The starting design was a helical minibinder of 89 residues, modelled against a family 1 glycosyl transferase from Burkholderiaceae. All structures and binding outcomes described here were computed predictions, not measurements.

Target sequence: MLQLGRLVPRKGIDTVIDALARMPRDPQRPTHLYIVGGSQATPDPARDPELARLAGLAHELGIANRVTFVGRRDRDTLHLYYSAADVFVTTPWYEPFGITPVEAMACATPVIGSHVGGIRTTVDDGTTGYLVPPRDPAALAARLVQLRAQPDLCAALGRAGYLRAHRFYTWKGVADRLVDIYRDVARPRSAGASAGADRRTPVSITSGALAHRRENA

Starting binder sequence: SEEERIKRILKELKEAALALLILAAPELEDEEDIEAAERLFEILQEIETVEEAREQLEEMKRIVSNSGLEDVEPARIVIEFLERFVESV

Structure prediction before any mutation:
């Protein structure tokens, strides 16, 4: 499973580590947590107090061998991490926009997110992923166990997330929806309907970089 | 019914507007503009009725005009479409 973002307390990475420790071990289907992000390309606990705290927690919980701190990665490579992950997990206490769930969905990766801010908008609970209470490692662990047991459910959630990301979270998708909404509201009945409108679309947000988020803002 | 149609249109407009802000957020550089976009997003997310949209529209306009969001096309589009919607119902 993948966590991606700044290494700060509000991201609730400790909740994800605690949830991993609560999951029953399965030697046939081992679960590994990859944490992408931080200030350094090579993780250095001596220079990052939150990384040191999280690594200490994984050690205290006896799961240090199942947690990898990857370090910071360039925006143009993040899609490789999302696509390689079986599930993307994000459980912050505060998240205004919820960009990383959209990035994971665009890679057809199921999302388990906390029911806060923008995440409760971007994740369609039960359809494209699951929403759990923040600071609730037991609720998170239960969903992770469920998805580990049901690969067909994972695939269905990922496919639905892909469709949602392309329909609702691209510049073209949003523009097309606004035009349709405006026509519905305005009741535009007059002569000269213009068919075949300009369909040239810019690059979609699915290329957006988590690396450009305000990690130290 | 017409009331149900209007509620559906509001939900669709709200979702499109929130998506515009999500798409625009990575391009914001100024902390004051990021904070303004966050406040705009929070207000918009809590709107559930046309009456609430009408009530919040002036505050949303102030947030945009008192920040660099006035120069951010997605933020202007959010205000313009919301305003046209509440005026048409």
């Amino acid at each position: 499973m993948l966590q991606l973002g700044r290494l700060v307390p509000r991201k609730g990475i400790d909740t994800v580590i605690d949830a991993l420790a609560r999951m029953p071990r399965d030697p046939q289907r081992p679960t590994h947590l990859y944490i992408v992000g931080g200030s350094q390309a090579t993780p250095d606990p001596a220079r990052d107090p939150e990384l040191a705290r999280l690594a200490g927690l994984a050690h205290e919980l006896g799961i240090a061998n199942r947690v990898t701190f990857v370090g910071r990665r360039d925006r143009d490579t993040l899609h490789l991490y999302y696509s390689a992950a079986d599930v993307f997990v994000t459980t912050p206490w505060y998240e205004p926009f919820g960009i990383t769930p959209v990035e994971a969905m665009a890679c057809a990766t199921p999302v388990i997110g906390s029911h806060v801010g923008g995440i409760r908008t971007t994740v369609d609970d039960g359809t494209t992923g699951y929403l759990v209470p923040p600071r609730d490692p037991a609720a998170l662990a239960a969903r992770l166990v469920q998805l580990r047991a049901q690969p067909d459910l994972c695939a269905a959630l990922g496919r639905a997330g892909y469709l949602r990301a392309h329909r609702f979270y691209t510049w073209k998708g949003v523009a097309d929806r606004l035009v349709d909404i405006y026509r519905d509201v305005a009741r535009p009945r007059s002569a000269g309907a213009s068919a075949g409108a300009d369909r040239r679309t810019p690059v979609s947000i699915t290329s957006g970089a988590l690396a450009h988020r305000r990690e130290n803002a | 019914s017409e009331e149900e149609r209007i509620k559906r249109i509001l939900k669709e407009l709200k979702e499109a507007a929130l998506a515009l802000l999500i798409l625009a957020a990575p391009e914001l550089e100024d902390e004051e503009d990021i904070e303004a976009a966050e406040r705009l997003f929070e207000i918009l997310q809590e709107i559930e009725t046309v009456e609430e949209a009408r009530e919040q529209l002036e505050e949303m306009k102030r947030i945009v005009s008192n920040s660099g969001l006035e120069d951010v096309e997605p933020a202007r589009i959010v205000i313009e479409f919301l305003e046209r919607f509440v005026e048409s119902v």

Binder helix 1 lay along the target, with Ile9, Leu13, Ala16 and Leu20 against a largely nonpolar strip running from target Val185 through Ile181 and Leu178 to Trp171. Binder Leu23 rested on target Tyr169, Thr170 and Trp171, while Arg5, Arg8 and Glu15 formed salt bridges. In helix 2, Phe41 covered the target loop residues Pro96, Phe97 and Gly118, and Gln45 and Glu46 engaged target Arg120. Helix 4 placed Pro74 on target Trp171, and Phe81 and Arg84 on target Tyr182. Each set of substitutions was made in the binder, on the best design so far.

In terms of predicted binding, F41Y with S88A was a step backward from the starting design. Tyr41 covered target Pro96, Phe97 and Gly118 as phenylalanine had, and Ala88, like serine, only grazed target Val185. The added hydroxyl may have been poorly suited to this largely nonpolar patch. Binder Arg5 also moved close to the like-charged target Arg187, so the cause was uncertain.

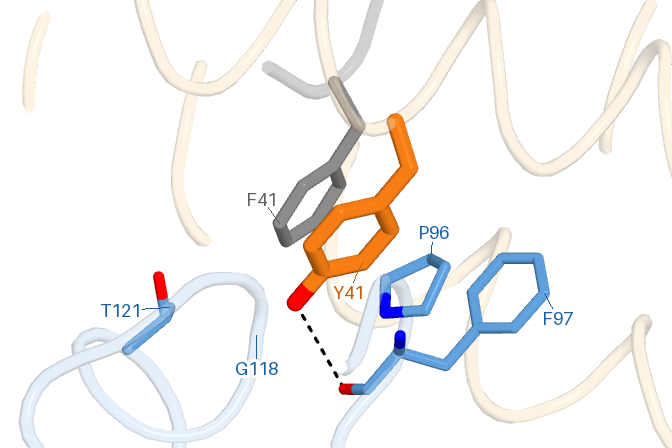
F41Y near target Pro96, Phe97, Gly118 and Thr121, with the old side chain in gray, the new one in orange and target residues in blue. In every panel, a dashed line is a polar contact in that particular model; the text follows the consensus of the predictions, so the two can differ.

Given L18M and F81V, the model expected improved binding. Met18 in helix 1 kept leucine's contact with target Thr121, and Val81 in helix 4 still reached target Leu178 and Tyr182. A smaller side chain at 81 may have let the helix settle more comfortably. The contacts offered no clear explanation, since binder Leu13 loosened from target Ile181, and Gln45 and Glu46 lost their polar links to target Arg120. Both substitutions were carried forward.

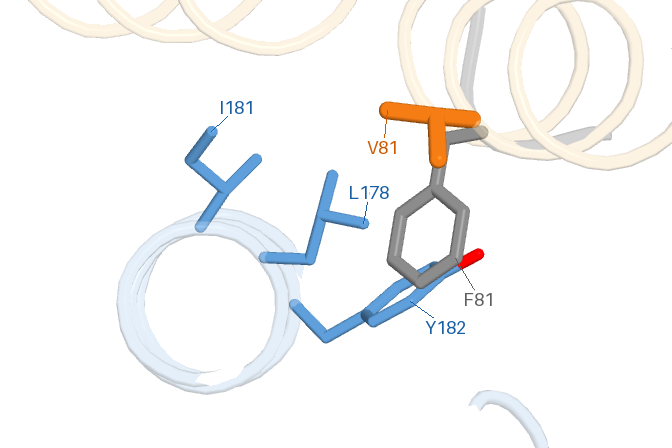
F81V near target Leu178, Ile181 and Tyr182, with the old binder laid onto the new pose.

The variant with E27W and V81F was predicted to bind worse than the best design so far. Glu27 in helix 1 had no stable partner, and tryptophan only brushed target Trp171 and Arg213. Phe81 met the same residues as valine and brought back the Leu13 contact and Gln45 hydrogen bond, with no net benefit. This fitted a preference for valine at 81, although Trp27 could also have been responsible.

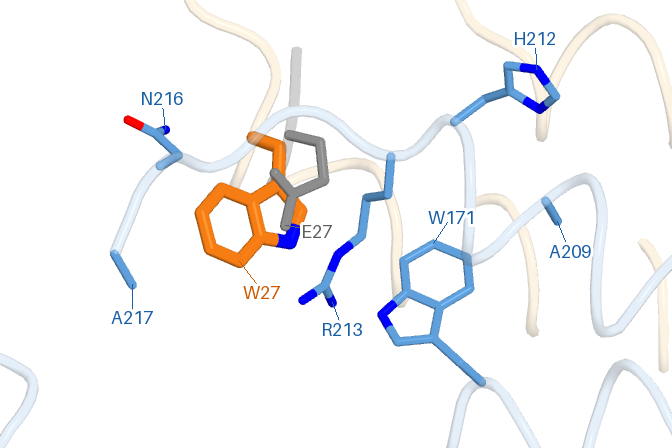
E27W near target Trp171, His212 and Arg213.

With L23Y, E27D, E80S and S88Y adopted, the target was expected to be held much more weakly. The model could not place this binder reliably, leaving its contacts unknown. Of the replaced residues, only Leu23 had been firmly engaged, against target Tyr169, Thr170 and Trp171, which made the bulkier tyrosine there a plausible cause.

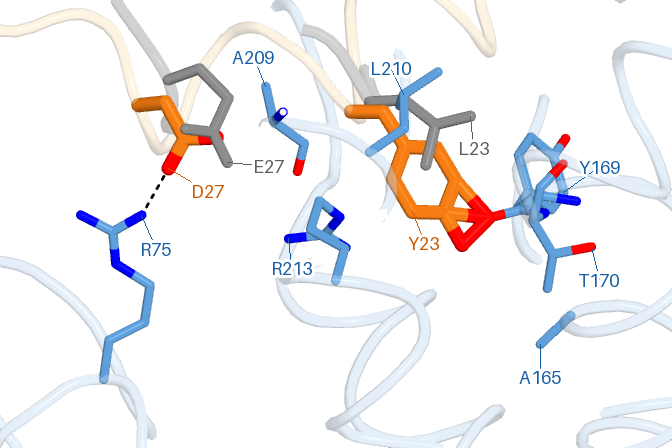
L23Y and E27D near target Arg75, Tyr169, Thr170 and Arg213.

For predicted binding, the combination of P26Q, E42M, Q45E and E73K was a setback. In helix 2, Met42 could not maintain glutamate's hydrogen bond to target Tyr94. Glu45 gained a salt bridge to target Arg120 but gave up glutamine's packing and backbone hydrogen bond at target Gly117, possibly a poor exchange at an exposed site. Gln26 stayed on target Ile99, and position 73 remained peripheral.

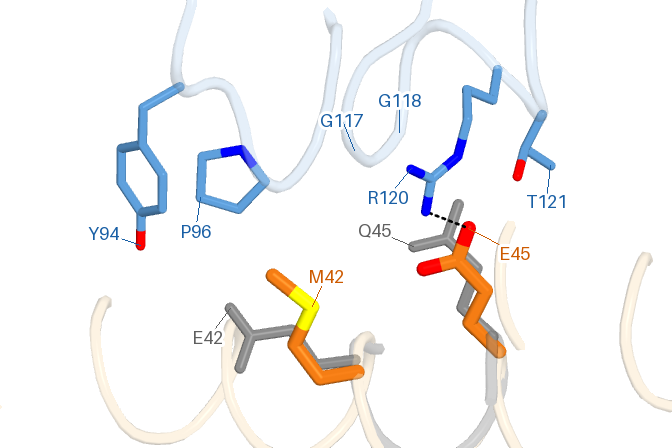
Q45E and E42M near target Tyr94, Gly117 and Arg120.

Given L13F and E38D, the model expected greatly diminished binding. Phe13 engaged target Ile181 no better than leucine had. Glu38 had lain across target Pro96 and Phe97, whereas the shorter aspartate lost Phe97 and hydrogen bonded to target Tyr94. Binder Ile22 also shifted from target Tyr169 to Ile99. Glutamate's extra methylene may therefore have served as a packing surface, though Phe13 could equally have disturbed helix 1.

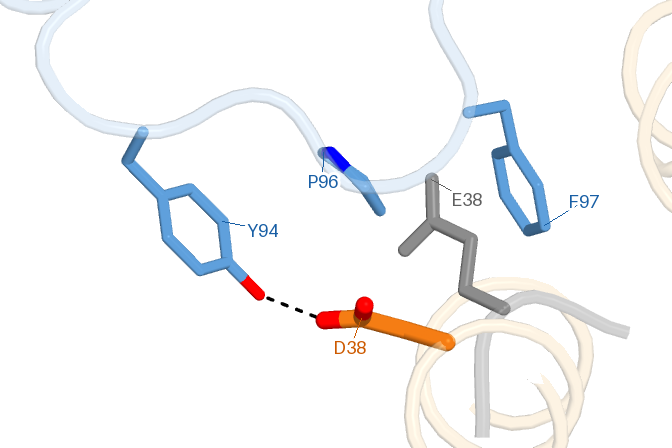
E38D near target Tyr94, Pro96 and Phe97.

The design combining E15R, Q45M, P74E and R84F was predicted to bind the target better. Phe84 extended arginine's contact with target Tyr182 to Val185, a nonpolar surface suited to an aromatic ring. Glu74 stayed on target Trp171 and added a salt bridge to Arg213, while Met45 lay on target Gly117 without glutamine's hydrogen bond. Arg15 traded a salt bridge with target Arg177 for packing on Phe168, despite the nearby positive Arg164. Elsewhere, the backbone of binder Pro26 gained a hydrogen bond to target Arg75. No single substitution could be credited, and all four were carried forward.

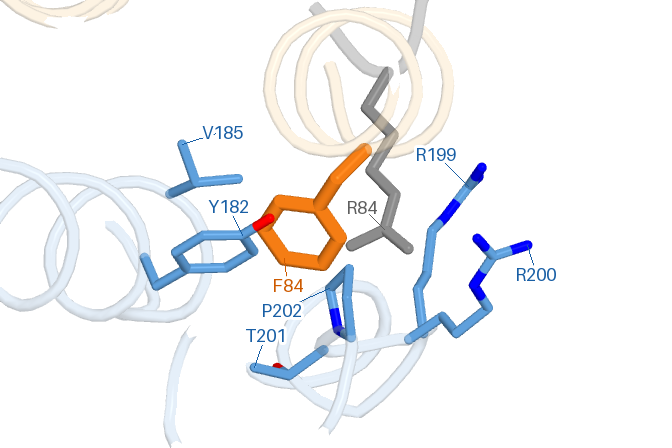
R84F near target Tyr182, Val185 and Pro202.

Introducing P26D, A37I, F41Y and E74N was expected to loosen the hold on the target greatly. Asp26 formed a salt bridge with target Arg75 in place of the backbone hydrogen bond, but sat near the negative target Glu103. Tyr41 hydrogen bonded to target Thr121 and left Pro96, while Ile37 remained on target Phe97. Neutral Asn74 lost the salt bridge to target Arg213. The new polar contacts apparently did not make up for those displaced.

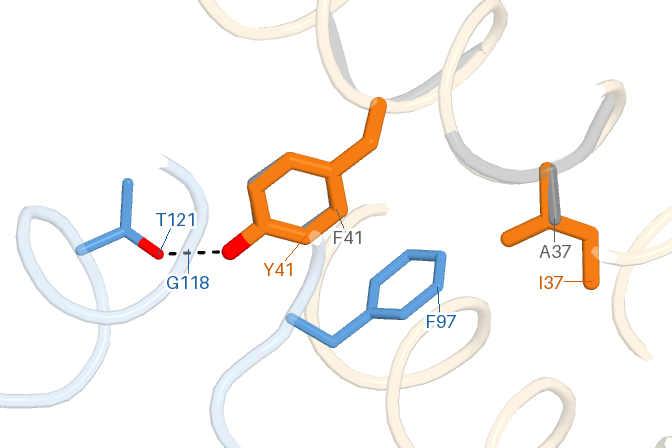
F41Y and A37I near target Phe97, Gly118 and Thr121, with the old binder laid onto the new pose.

In terms of predicted binding, L23A, E74Q, E80D and E87D together were a large step backward. Ala23 left target Tyr169, Thr170 and Trp171 and met Ile205 instead, while Gln74 lost both target Trp171 and Arg213. Positions 80 and 87 contributed little before or after. Losing hold of Trp171 from both helix 1 and helix 4 was the likeliest explanation.

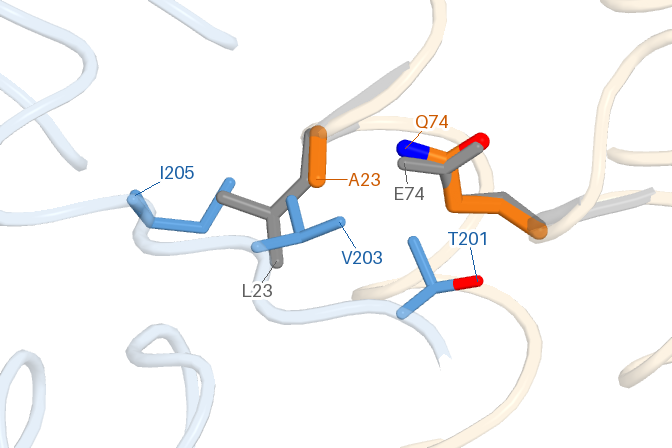
L23A and E74Q near target Thr201, Val203 and Ile205, with the old binder laid onto the new pose.

Given L23F, M45E, E74P and E87D, the model anticipated much weaker binding. Phe23 kept leucine's partners and added target Val174, and Glu45 and Asp87 formed salt bridges with target Arg120 and Arg200, respectively. However, position 45 left target Gly117, Pro74 could not pair with target Arg213, and binder Pro26 and Val81 lost their links to target Arg75 and Tyr182. The larger ring at 23 may have pushed the binder out of its seat.

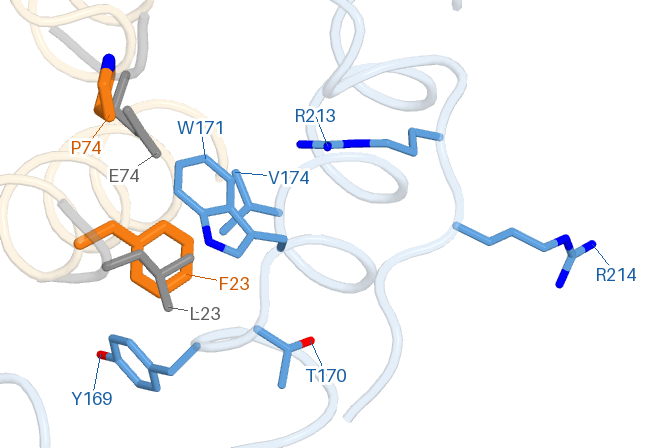
L23F and E74P near target Tyr169, Trp171, Val174 and Arg213.

The variant carrying R5K, E12F, L21Y and E27S was predicted to bind far worse, and its position on the target was too uncertain to interpret. Arg5 had hydrogen bonded to the target backbone at Asp184, Val185 and Arg187, an arrangement that lysine's single amino group would struggle to reproduce. Glu12 had rested on target Ile181, whereas Leu21 and Glu27 had been marginal. Any of these helix 1 substitutions might have contributed.

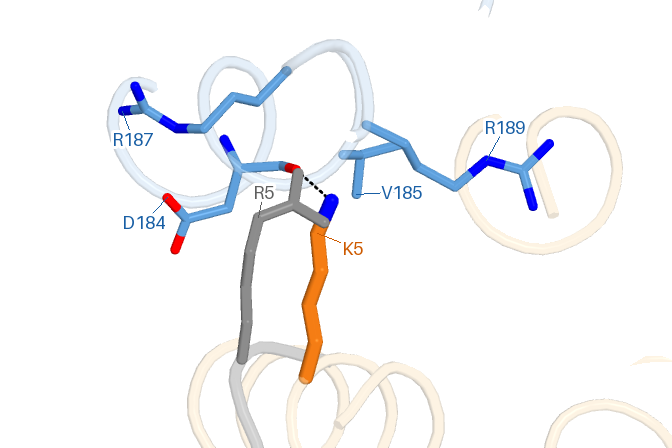
R5K near target Asp184, Val185, Arg187 and Arg189.

With P26R and F84H in place, the target was expected to be held more weakly. Arg26 stayed on target Ile99 and paired with Glu103, but faced the positive Arg75 and lost proline's backbone hydrogen bond to it. As with aspartate earlier, a charge here seemed to attract one neighbour and repel the other. The smaller, more polar His84 kept target Tyr182 but no longer covered Val185.

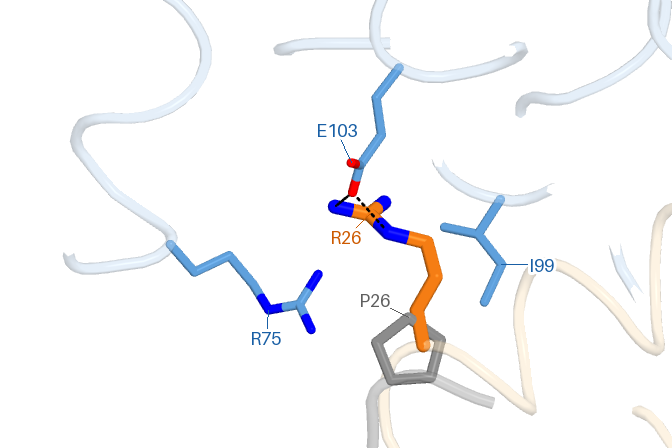
P26R near target Arg75, Ile99 and Glu103.

For predicted binding, M45P with V81Y fell short of the best design so far. Pro45 lost methionine's contact with target Gly117 and may have distorted helix 2, since proline lacks a backbone amide hydrogen. Tyr81 retained target Leu178 and Tyr182 and also reached Ile205, but binder Pro26 lost its hydrogen bond to target Arg75. An aromatic residue at 81 again brought no evident advantage.

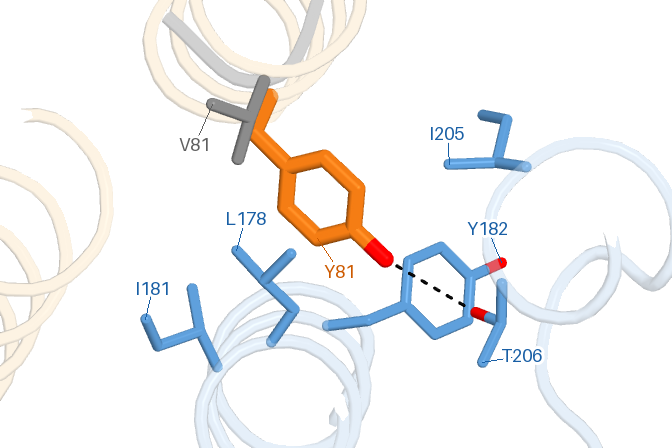
V81Y near target Leu178, Tyr182 and Ile205.

Given L23Y and E83R, the model expected sharply diminished binding. Position 83 had no stable target contact with either side chain, which pointed to position 23. Tyr23 kept target Trp171 but left Tyr169 and Thr170, and the Pro26 hydrogen bond disappeared. Taken with the alanine and phenylalanine variants, this suggested a site that favored leucine's size and shape.

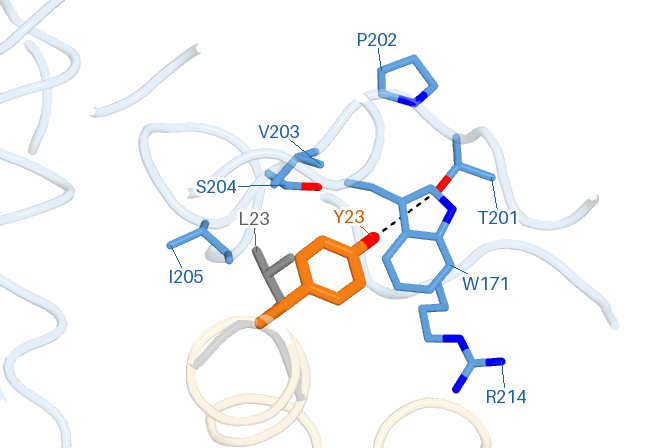
L23Y near target Trp171, Pro202 and Ile205, with the old binder laid onto the new pose.

The L20W and F84L variant was predicted to bind worse. Leu84 preserved phenylalanine's contacts with target Tyr182 and Val185, but Trp20 kept only Trp171 of leucine's partners, losing Val174. Binder Ile22, Pro26 and Val81 also lost contact with target Tyr169, Arg75 and Leu178, respectively. The bulky indole may have shifted the centre of the interface, outweighing a new salt bridge from binder Arg5 to target Asp184.

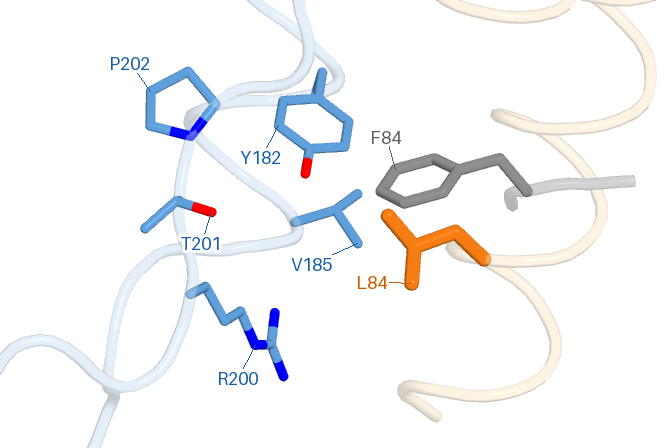
F84L near target Tyr182, Val185 and Pro202.

Adopting E2S, E12G, A25K and E74R was expected to weaken the hold on the target. Ser2 and Arg74 gave up glutamate salt bridges to target Arg189 and Arg213, respectively, although Arg74 remained on Trp171. Gly12 had no side chain to cover target Ile181 and may have destabilized helix 1. Lys25 extended alanine's contact with target Phe97 to Ile99, apparently too little to compensate.

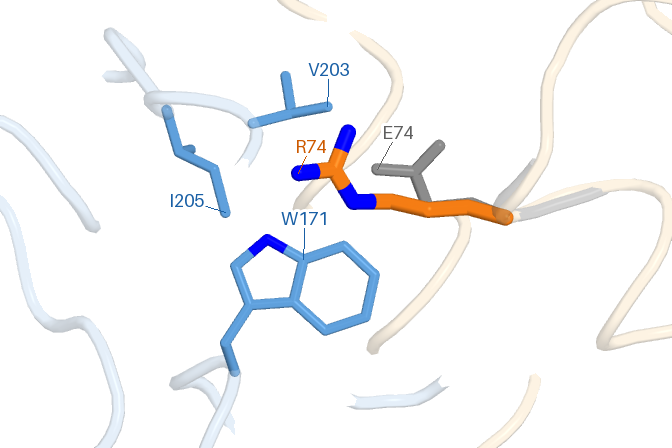
E74R near target Trp171, Val203 and Ile205, with the old binder laid onto the new pose.

In terms of predicted binding, I9L with L23A was a step backward. Leu9 stayed on target Asp184 but exchanged Val185 for Ile181, while binder Phe85 took up contact with Val185. Ala23 left target Tyr169 and Thr170 and scarcely reached Trp171, and the Pro26 hydrogen bond was again lost. An underfilled site at 23 seemed the more probable cause.

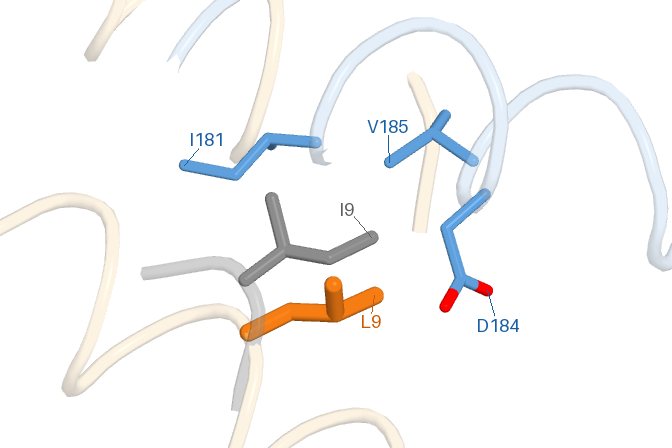
I9L near target Ile181, Asp184 and Val185.

Given E12I and L13K, the model expected far poorer binding and found no dependable placement for the binder. Both original residues had packed on target Ile181. Isoleucine would have removed the like-charge pairing of Glu12 with target Asp184, but lysine put a charge where leucine had met a nonpolar surface. The cost of burying that charge was a plausible, unconfirmed explanation.

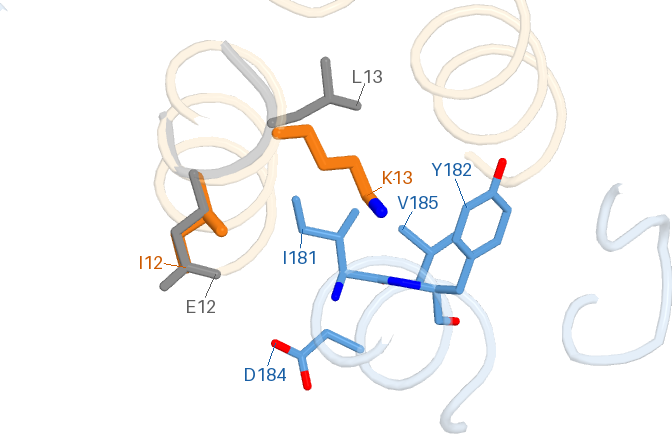
L13K and E12I near target Ile181, Tyr182, Asp184 and Val185, with the variant laid onto the earlier design's pose.

The best design overall carried E15R, L18M, Q45M, P74E, F81V and R84F. It was predicted to bind far better than the starting design, and its interface was modelled with confidence.

Final binder sequence: SEEERIKRILKELKRAAMALLILAAPELEDEEDIEAAERLFEILMEIETVEEAREQLEEMKRIVSNSGLEDVEEARIVIEVLEFFVESV

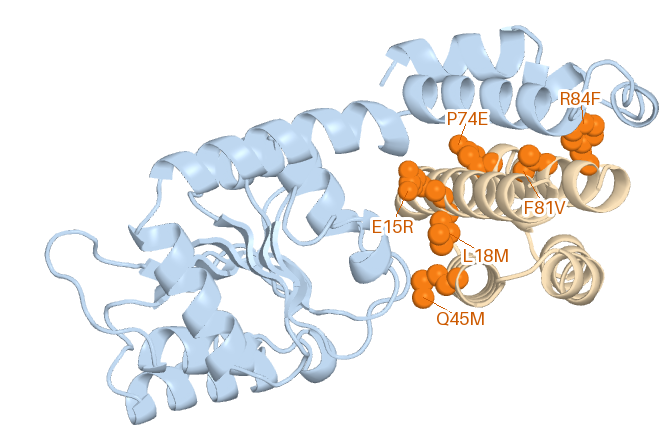
The final complex, with the target in pale blue, the binder in pale orange and the side chains that differ from the start as orange spheres.

Because the substitutions were made in groups, the preferences at single positions remained inferences. The predictions favored medium-sized aliphatic side chains along binder helix 1: Ile9 and Leu13 against target Val185 and Ile181, Leu20 against Trp171 and Val174, and above all Leu23 against Tyr169, Thr170 and Trp171. In helix 4, they favored a compact valine at 81 and a nonpolar residue such as phenylalanine at 84, both on target Tyr182. The target loop around Phe97 and Gly117 was best served by binder Glu38, Phe41 and an uncharged residue such as methionine at 45. Favored polar anchors were binder Arg5 on the target backbone near Asp184, the Pro26 backbone with target Arg75, and glutamates at 2 and 74 facing target Arg189 and Arg213.

The predictions weighed against aromatic residues at binder positions 13, 20, 23 and 81, alanine at 23, tyrosine at 41, and charges at 13, 26 and 45. Additional salt bridges repeatedly failed to improve predicted binding when they came at the expense of the existing fit.